The target was an HTH merR-type domain-containing protein from Chloroflexota.

Target sequence (residues written without a prefix): MPIRINGSIYYRTAEAARIAGVSRSTLLRWVEKGIIEDTPRRDRRGWRLFTEEAVKEIKREASTVEESEQCGRVSGRQ

Starting antibody Fv (heavy chain H: and light chain L:, each numbered sequentially): VH: QVQLVQSGAEVKKPGSSVKVSCKASGGSFNDYSIIWVRQAPGQGLEWMGRIIPISGNTNYAQKFQGRVTITADKSTTTAYMELSSLRSEDTAVYYCARTDKRKFYEGYPDWGQGTLVTVSS VL: DIQMTQSPSTLSASVGDRVTITCRASQSIDDYLAWYQQKPGKAPKLLIYKASNLQSGVPSRFSGSGSGTEFTLTISSLQPDDFATYYCQQLFLSPKTFGQGTKLEIK

Structure prediction before any mutation:
Amino acid sequence: MPIRINGSIYYRTAEAARIAGVSRSTLLRWVEKGIIEDTPRRDRRGWRLFTEEAVKEIKREASTVEESEQCGRVSGRQ
Amino acid sequence: QVQLVQSGAEVKKPGSSVKVSCKASGGSFNDYSIIWVRQAPGQGLEWMGRIIPISGNTNYAQKFQGRVTITADKSTTTAYMELSSLRSEDTAVYYCARTDKRKFYEGYPDWGQGTLVTVSS
Amino acid sequence: DIQMTQSPSTLSASVGDRVTITCRASQSIDDYLAWYQQKPGKAPKLLIYKASNLQSGVPSRFSGSGSGTEFTLTISSLQPDDFATYYCQQLFLSPKTFGQGTKLEIK
């Protein structure tokens, strides 16, 4: 459920994580540890609003992690 | 005390590439975001892009997308900015700067000394 | 991209004067604005972060205010060391754009 503010599209944390292919808790951990840039914008309830640019950065980070995990591991087992 | 030391001045021909280095010392490189900003002679500051060294995550200004590549080497605590297809308009002092990875919104407290890149036609 | 417009472009003033420099954003940036001082041949020096917070080691005669789209940097009593060029920067969205600068000159 993207949100439009002043002609720009934003995503709440759960939606940003879903689009990027990571769990909500993983995305929040990455923000907390500085692995990706946090967003300065909050909605009226205080929840994060991620830009389209931010979502693209999160997705790129997720793809990088997936590549590392697949190298040298048996697929289908955690 | 964090210090950022940049590589020396360069003179380049149009169409070539330049790679400027920025060596960080006095802190934990994995806690930083490294930013590149340039300044043409007599002009203002222009944000180019940044890297988060712990993840390799980059973000570039659209103006430089496709021409700029920012990288980091954690083992040498050094960031690099490479600008390709140089033109005379790329003549500028190139600065690296840093902020902490959890303070992206608070400005840049430390800057390198700047690297003059001259593109002569 | 968010455009940052400073005024005035050049400001002439005397030691002891109170001076104000204005920065306007093309859209709301909340309080994610920084001010820098730059002297010829030197890198910029951070003065103010998040619109109103004084960076460590910066004299208290410097102050910042504003939110949304309008911001000011104030020097309460100008000193000889304060003649320089001043830049604002928005840190709300990438690219984290700068204003065009304000040159503060001795009258």
């Amino acid at each position: 459920m993207p949100i439009r503010i002043n002609g720009s599209i934003y995503y709440r944390t759960a939606e940003a994580a879903r689009i990027a292919g990571v769990s909500r808790s993983t995305l929040l951990r990455w923000v907390e540890k500085g692995i990706i840039e946090d967003t300065p914008r909050r909605d009226r309830r205080g929840w994060r609003l991620f830009t389209e640019e931010a979502v693209k950065e999160i997705k790129r980070e997720a793809s990088t992690v997936e590549e590392s995990e697949q190298c040298g591991r048996v697929s289908g087992r955690q | 005390q964090v210090q950022l030391v940049q590589s020396g001045a360069e003179v380049k021909k149009p169409g070539s590439s330049v790679k400027v280095s920025c060596k960080a010392s006095g802190g934990s490189f994995n806690d930083y975001s490294i930013i590149w900003v340039r300044q043409a002679p007599g002009q203002g500051l222009e944000w180019m892009g940044r890297i988060i060294p712990i993840s390799g995550n980059t973000n570039y200004a659209q103006k430089f997308q496709g021409r700029v590549t920012i990288t980091a080497d954690k083992s040498t605590t050094t960031a690099y900015m490479e600008l390709s297809s140089l033109r005379s308009e790329d003549t500028a002092v190139y600065y690296c700067a840093r902020t902490d990875k959890r303070k992206f919104y608070e400005g840049y407290p430390d800057w390198g000394q700047g690297t003059l890149v001259t593109v002569s036609s | 991209d968010i455009q940052m417009t400073q005024s005035p472009s050049t400001l002439s003033a005397s030691v002891g004067d109170r001076v104000t420099i204005t920065c306007r954003a093309s859209q709301s940036i909340d309080d994610y604005l920084a001010w820098y001082q730059q002297k010829p041949g030197k890198a910029p020096k951070l003065l103010i972060y998040k619109a109103s917070n004084l960076q460590s080691g910066v004299p208290s005669r410097f102050s910042g205010s504003g939110s949304g789209t309008e911001f000011t940097l104030t020097i309460s009593s100008l000193q000889p060391d304060d003649f320089a060029t001043y830049y604002c920067q928005q840190l709300f969205l990438s690219p984290k754009t700068f204003g065009q600068g304000t040159k503060l000159e001795i009258k």

All structures and binding effects described here were predicted by computation, not measured.

## Design 1: L:F92W

L:F92W was predicted to help binding and gave the new working design. In CDR-L3, tryptophan lay against the target's loop residues P40 and R41, as phenylalanine had, and its larger ring probably covered them more fully. H:R50 also settled against E37, and H:F104 against D38.

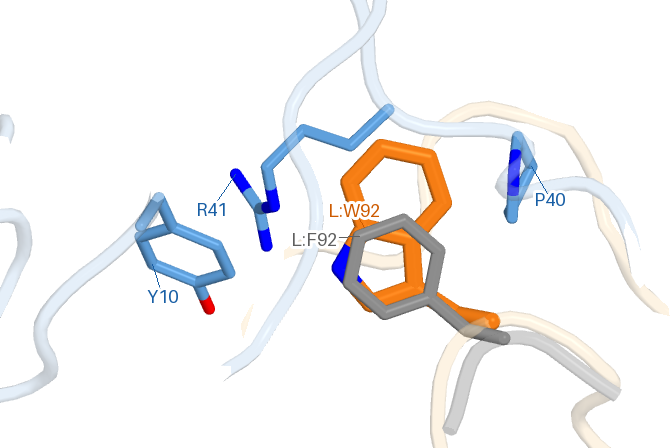
L:F92W beside Y10, P40 and R41, with the old side chain gray, the new one orange and target residues blue. Each close-up shows one of several predicted models, with close polar atoms joined by dashes; only those that persist from model to model count as bonds in the text.

## Design 2: L:W92D

L:W92D sharply diminished predicted affinity. Aspartate formed a salt bridge with R41, and the L:S28 backbone gained a hydrogen bond to the same residue, but contact with P40 vanished. An exposed charge pair was apparently a poor substitute for a broad ring against proline.

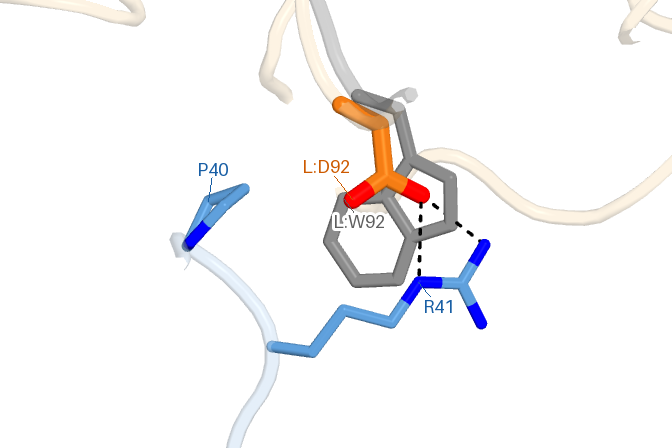
L:W92D with target residues P40 and R41.

## Design 3: H:I52V, H:K101L, L:W92F

Against the working design, H:I52V, H:K101L and L:W92F together were predicted to bind far worse. Previously, H:I52 had touched E37, H:K101 had hydrogen-bonded to the K33 backbone, and L:W92 had covered P40 and R41. The variant could not be placed reliably, so its contacts offered no explanation.

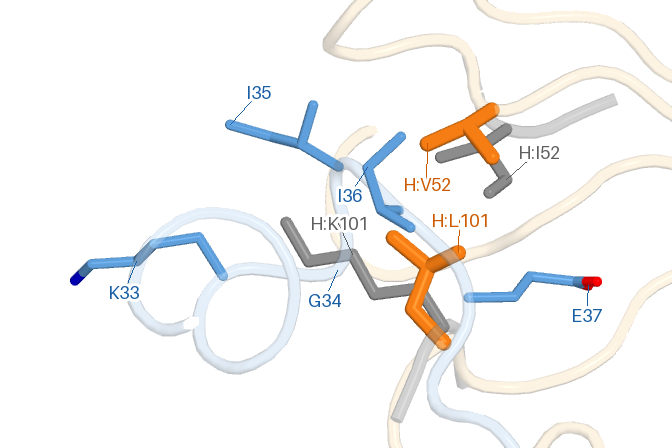
H:K101L and H:I52V with the target stretch from K33 to E37.

## Design 4: L:L93I, L:K96Y

With L:L93I and L:K96Y in place, predicted binding was stronger, and both entered the working design. In CDR-L3, leucine had only grazed Y10 and T51, whereas isoleucine rested against R41. Tyrosine exchanged lysine's salt bridge with E37 for a hydrogen bond and close packing. Its ring may have enclosed the glutamate better, although neither replacement was tested alone.

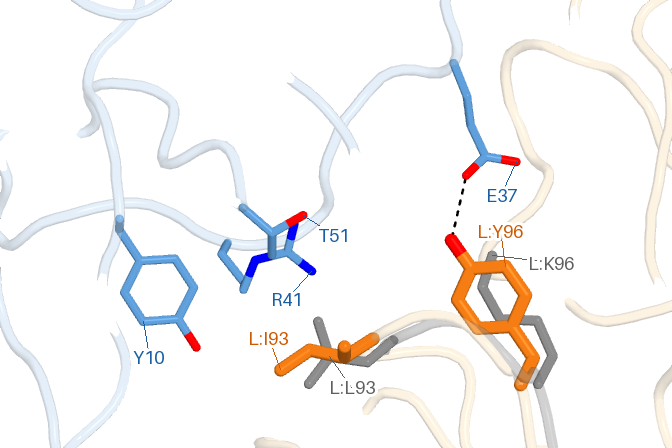
L:L93I and L:K96Y with Y10, E37, R41 and T51.

## Design 5: H:K101L

H:K101L on its own was predicted to hurt binding. This CDR-H3 position still touched G34, but leucine could not supply lysine's hydrogen bond to the K33 backbone. Losing that bond with nothing in return probably explained the cost.

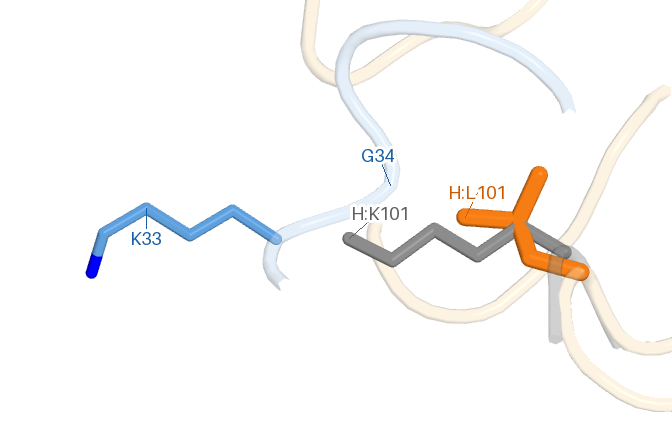
H:K101L with target residues K33 and G34.

## Design 6: L:Y32F

L:Y32F left predicted affinity essentially intact and was not adopted at this point. Both rings sat against P40 from CDR-L1, suggesting that tyrosine's hydroxyl contributed little.

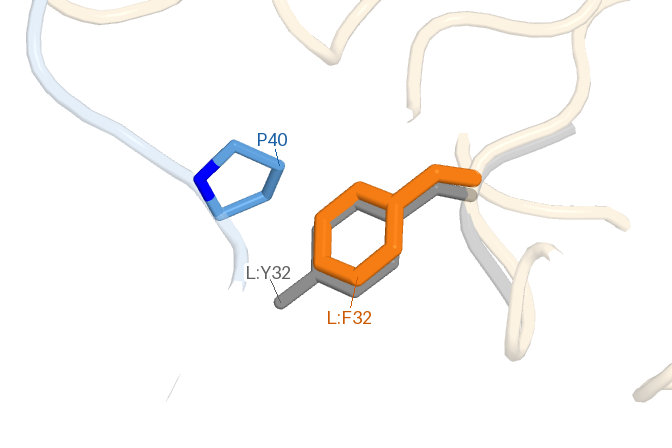
L:Y32F beside target residue P40.

## Design 7: H:S55T, H:T58S, L:W92F

Compared with the working design, H:S55T, H:T58S and L:W92F together gave far worse predicted binding. In CDR-H2, H:T55 touched I35 and E61 but lacked serine's hydrogen bond to the I35 backbone. H:S58 lost the backbone hydrogen bond to R60, and H:I52 left I36. L:F92 still met P40 and R41, but without the backbone hydrogen bond to R41 that L:W92 had by then acquired. Any of these losses could have contributed.

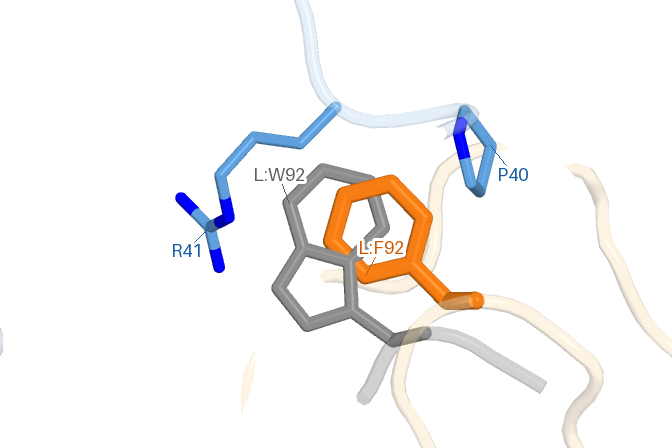
L:W92F with target residues P40 and R41.

## Design 8: L:W92S, L:Y96I

With L:W92S and L:Y96I, predicted binding was much weaker than for the working design. No dependable bound arrangement emerged. Serine was probably too small to cover P40 and R41, and isoleucine had no hydroxyl to offer E37, but their effects could not be separated.

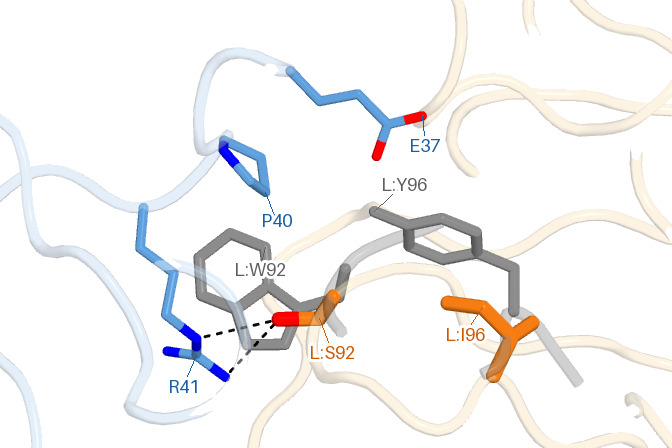
L:W92S and L:Y96I with E37, P40 and R41.

## Design 9: H:R50H, L:L91I, L:Y96F

H:R50H, L:L91I and L:Y96F together were predicted to hurt binding badly, leaving the antibody's position uncertain. H:R50, in CDR-H2, had formed salt bridges with E37 and E57, which a shorter, mostly neutral histidine would struggle to keep. Phenylalanine removed the hydroxyl that bonded to E37, while L:L91 had only brushed P40. Weakened pairing with the glutamates was a plausible cause.

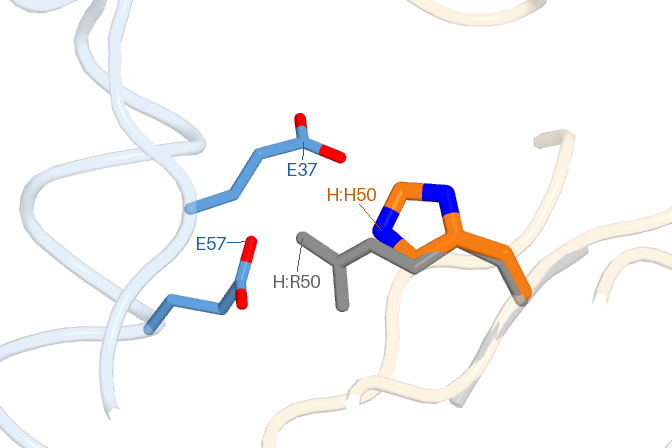
H:R50H with E37 and E57, the variant laid onto the earlier design's pose.

## Design 10: L:Y96R

L:Y96R greatly diminished predicted affinity. Arginine formed a salt bridge with E37, and H:N59 gained hydrogen bonds to E53 and E57. However, tyrosine's packing against E37 disappeared, as did the L:W92 backbone bond to R41. Since H:R50 already paired with E37, a snug, neutral hydrogen-bond donor may have suited this position better than another positive charge.

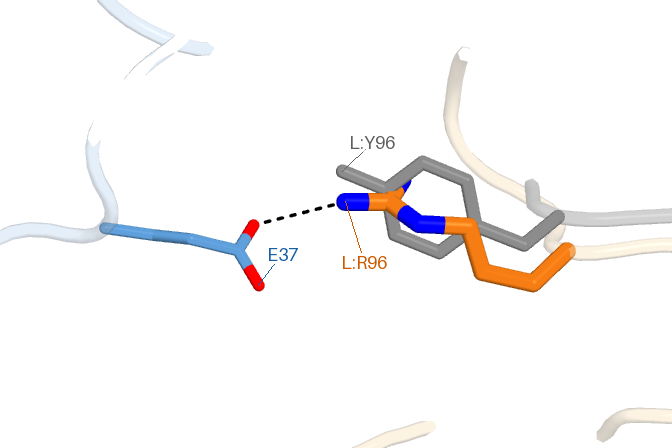
L:Y96R beside target residue E37.

## Design 11: H:R50Y, H:N57Y

Relative to the working design, H:R50Y with H:N57Y was predicted to bind far worse, and no trustworthy pose was found. The replacements removed arginine's charge from between E37 and E57, along with the asparagine that had hydrogen-bonded to E61 and the I35 backbone. Bulky neutral rings probably fitted this acidic patch poorly.

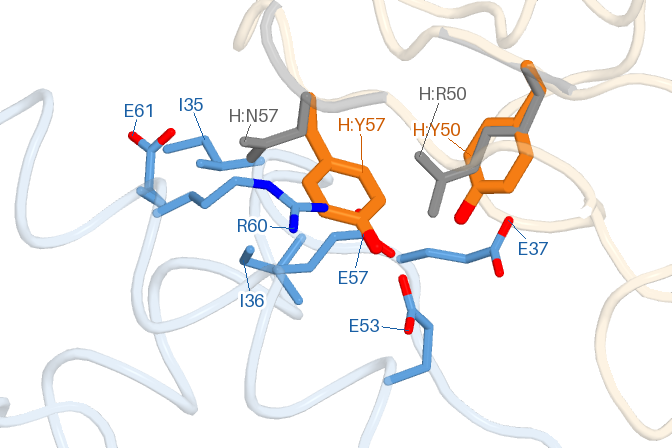
H:N57Y and H:R50Y near I35, E37, E57 and E61, the variant laid onto the earlier design's pose.

## Design 12: H:K101P, H:F104S, L:Y32F

With H:K101P, H:F104S and L:Y32F in place, predicted binding was stronger, and all three joined the working design. Like leucine earlier, proline kept G34 and lost the bond to K33, but it added a backbone-to-backbone hydrogen bond with D38. Serine gave up phenylalanine's contacts with D38 and P40 and hydrogen-bonded to E37. L:F32 stayed against P40.

Elsewhere, H:I52 and H:I54 gained contact with I35, and H:R102 with E32. H:S55 lost its packing against I35, and H:N57 its bonds to I35 and E61. Because L:Y32F alone had made little difference, the two CDR-H3 replacements were the likelier source of the gain, perhaps by reseating that loop.

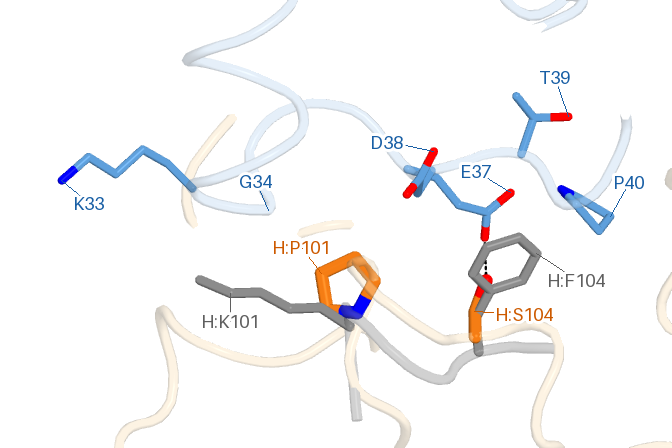
H:F104S and H:K101P with the target's K33, G34 and E37 to P40.

## Design 13: L:D31S

L:D31S was predicted not to matter for binding and was set aside. Neither residue at this CDR-L1 position made lasting contact with the target.

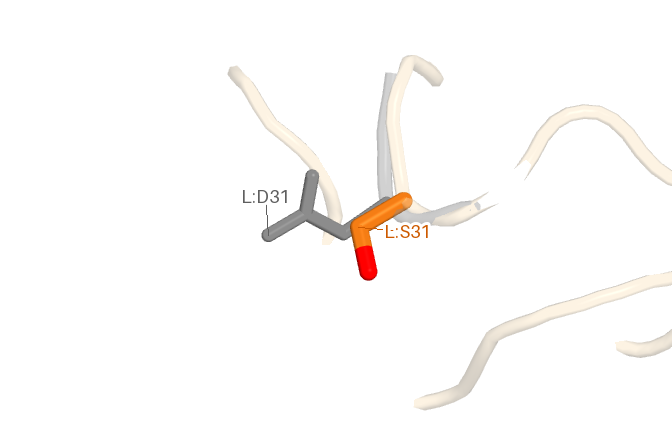
L:D31S, with no target residue close enough to be drawn.

## Design 14: H:I52D, H:R102F, H:Y105T

H:I52D, H:R102F and H:Y105T together severely reduced predicted affinity, and the complex could not be modelled with confidence. H:I52 had nestled against I35 and E37, H:R102 along E32 to G34, and H:Y105 against T39 and P40. Aspartate might have repelled E37, phenylalanine removed a positive charge near E32, and threonine offered less surface, but no single cause was established.

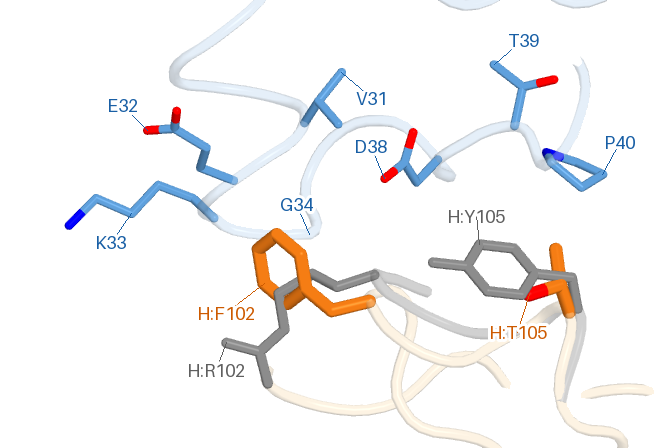
H:R102F and H:Y105T near E32 to G34 and D38 to P40, the variant laid onto the earlier design's pose.

## Design 15: H:S104Y, L:I93Y

Against the working design, H:S104Y with L:I93Y was predicted to bind far worse. H:Y104 touched E37 and P40 but lacked serine's hydrogen bond to E37. L:Y93 kept only T51, whereas isoleucine had by then come to rest against both Y10 and T51. H:I52 also lost E37, H:R102 lost K33 and H:Y105 lost T39, suggesting that the added bulk disturbed the surrounding fit.

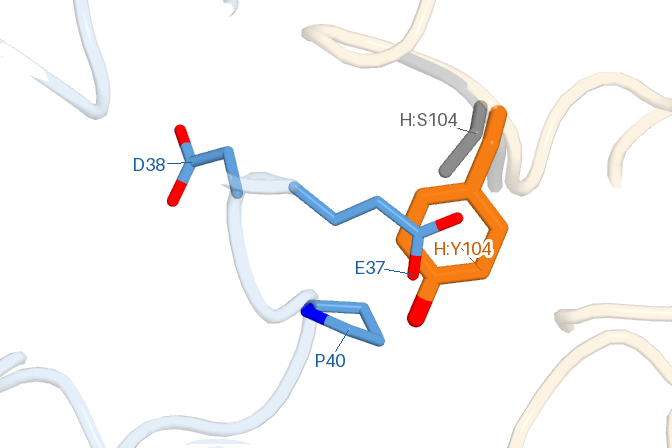
H:S104Y with E37, D38 and P40.

## Design 16: H:P53L

With H:P53L in place, predicted binding was about the same, so the working design was retained. Neither residue at this CDR-H2 position engaged the target steadily. H:S55 regained packing against I35, and L:I93 exchanged T51 for R41, with no evident net benefit.

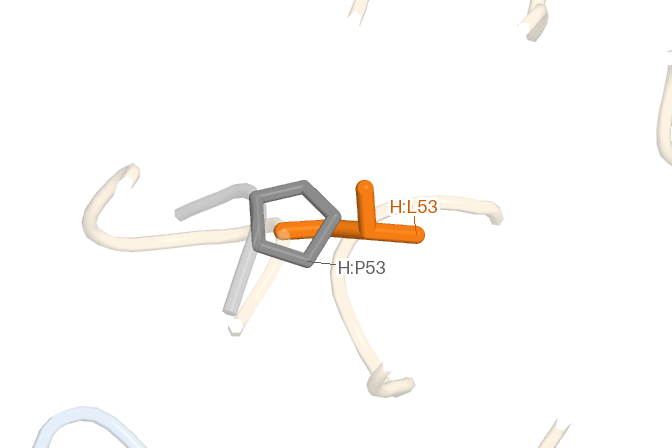
H:P53L, with no target residue near enough to be drawn.

## What the predictions favored

Design 12 was the best overall and was predicted to bind far better than the starting antibody, with a confidently modelled interface. It carried H:K101P, H:F104S, L:Y32F, L:F92W, L:L93I and L:K96Y.

Final sequence: VH: QVQLVQSGAEVKKPGSSVKVSCKASGGSFNDYSIIWVRQAPGQGLEWMGRIIPISGNTNYAQKFQGRVTITADKSTTTAYMELSSLRSEDTAVYYCARTDPRKSYEGYPDWGQGTLVTVSS VL: DIQMTQSPSTLSASVGDRVTITCRASQSIDDFLAWYQQKPGKAPKLLIYKASNLQSGVPSRFSGSGSGTEFTLTISSLQPDDFATYYCQQLWISPYTFGQGTKLEIK

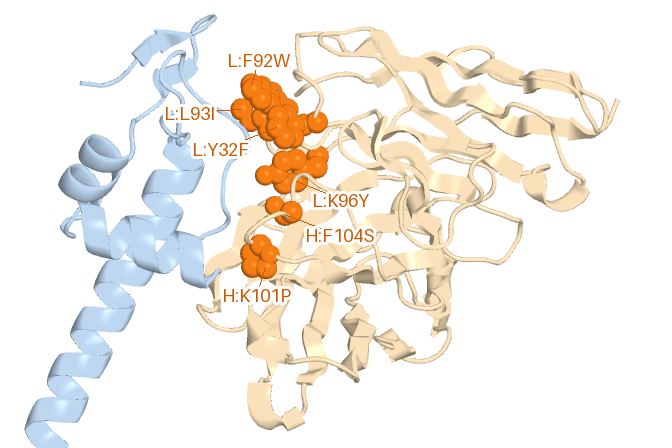
The final complex, with the target pale blue, the binder pale orange and side chains that differ from the start as orange spheres.

The predictions favored a binder that surrounded the target's loop from G34 to R41. At E37, they favored an arginine, H:R50, that also reached the helical E57, supported by hydroxyls from L:Y96 and H:S104. Around P40 they favored aromatic rings: tryptophan at L:92, tyrosine at H:105, and either phenylalanine or tyrosine at L:32. Isoleucines supplied nonpolar contact, H:I52 and H:I54 with I35 and L:I93 with Y10 and T51. H:R102 lay along E32 to G34, while hydrogen bonds involving backbone atoms tied H:S55 to I35, H:T58 to R60 and H:P101 to D38. Many of these positions changed only in groups or not at all, so their individual requirements remained uncertain.

The clearest things to avoid were trading the rings of L:W92 or L:Y96 for salt bridges, and giving up a hydrogen bond at H:101 without compensation. Both designs that replaced H:R50 also fared very poorly, though alongside other replacements. Overall, the predictions favored close packing with well-placed hydrogen bonds over additional charge pairs.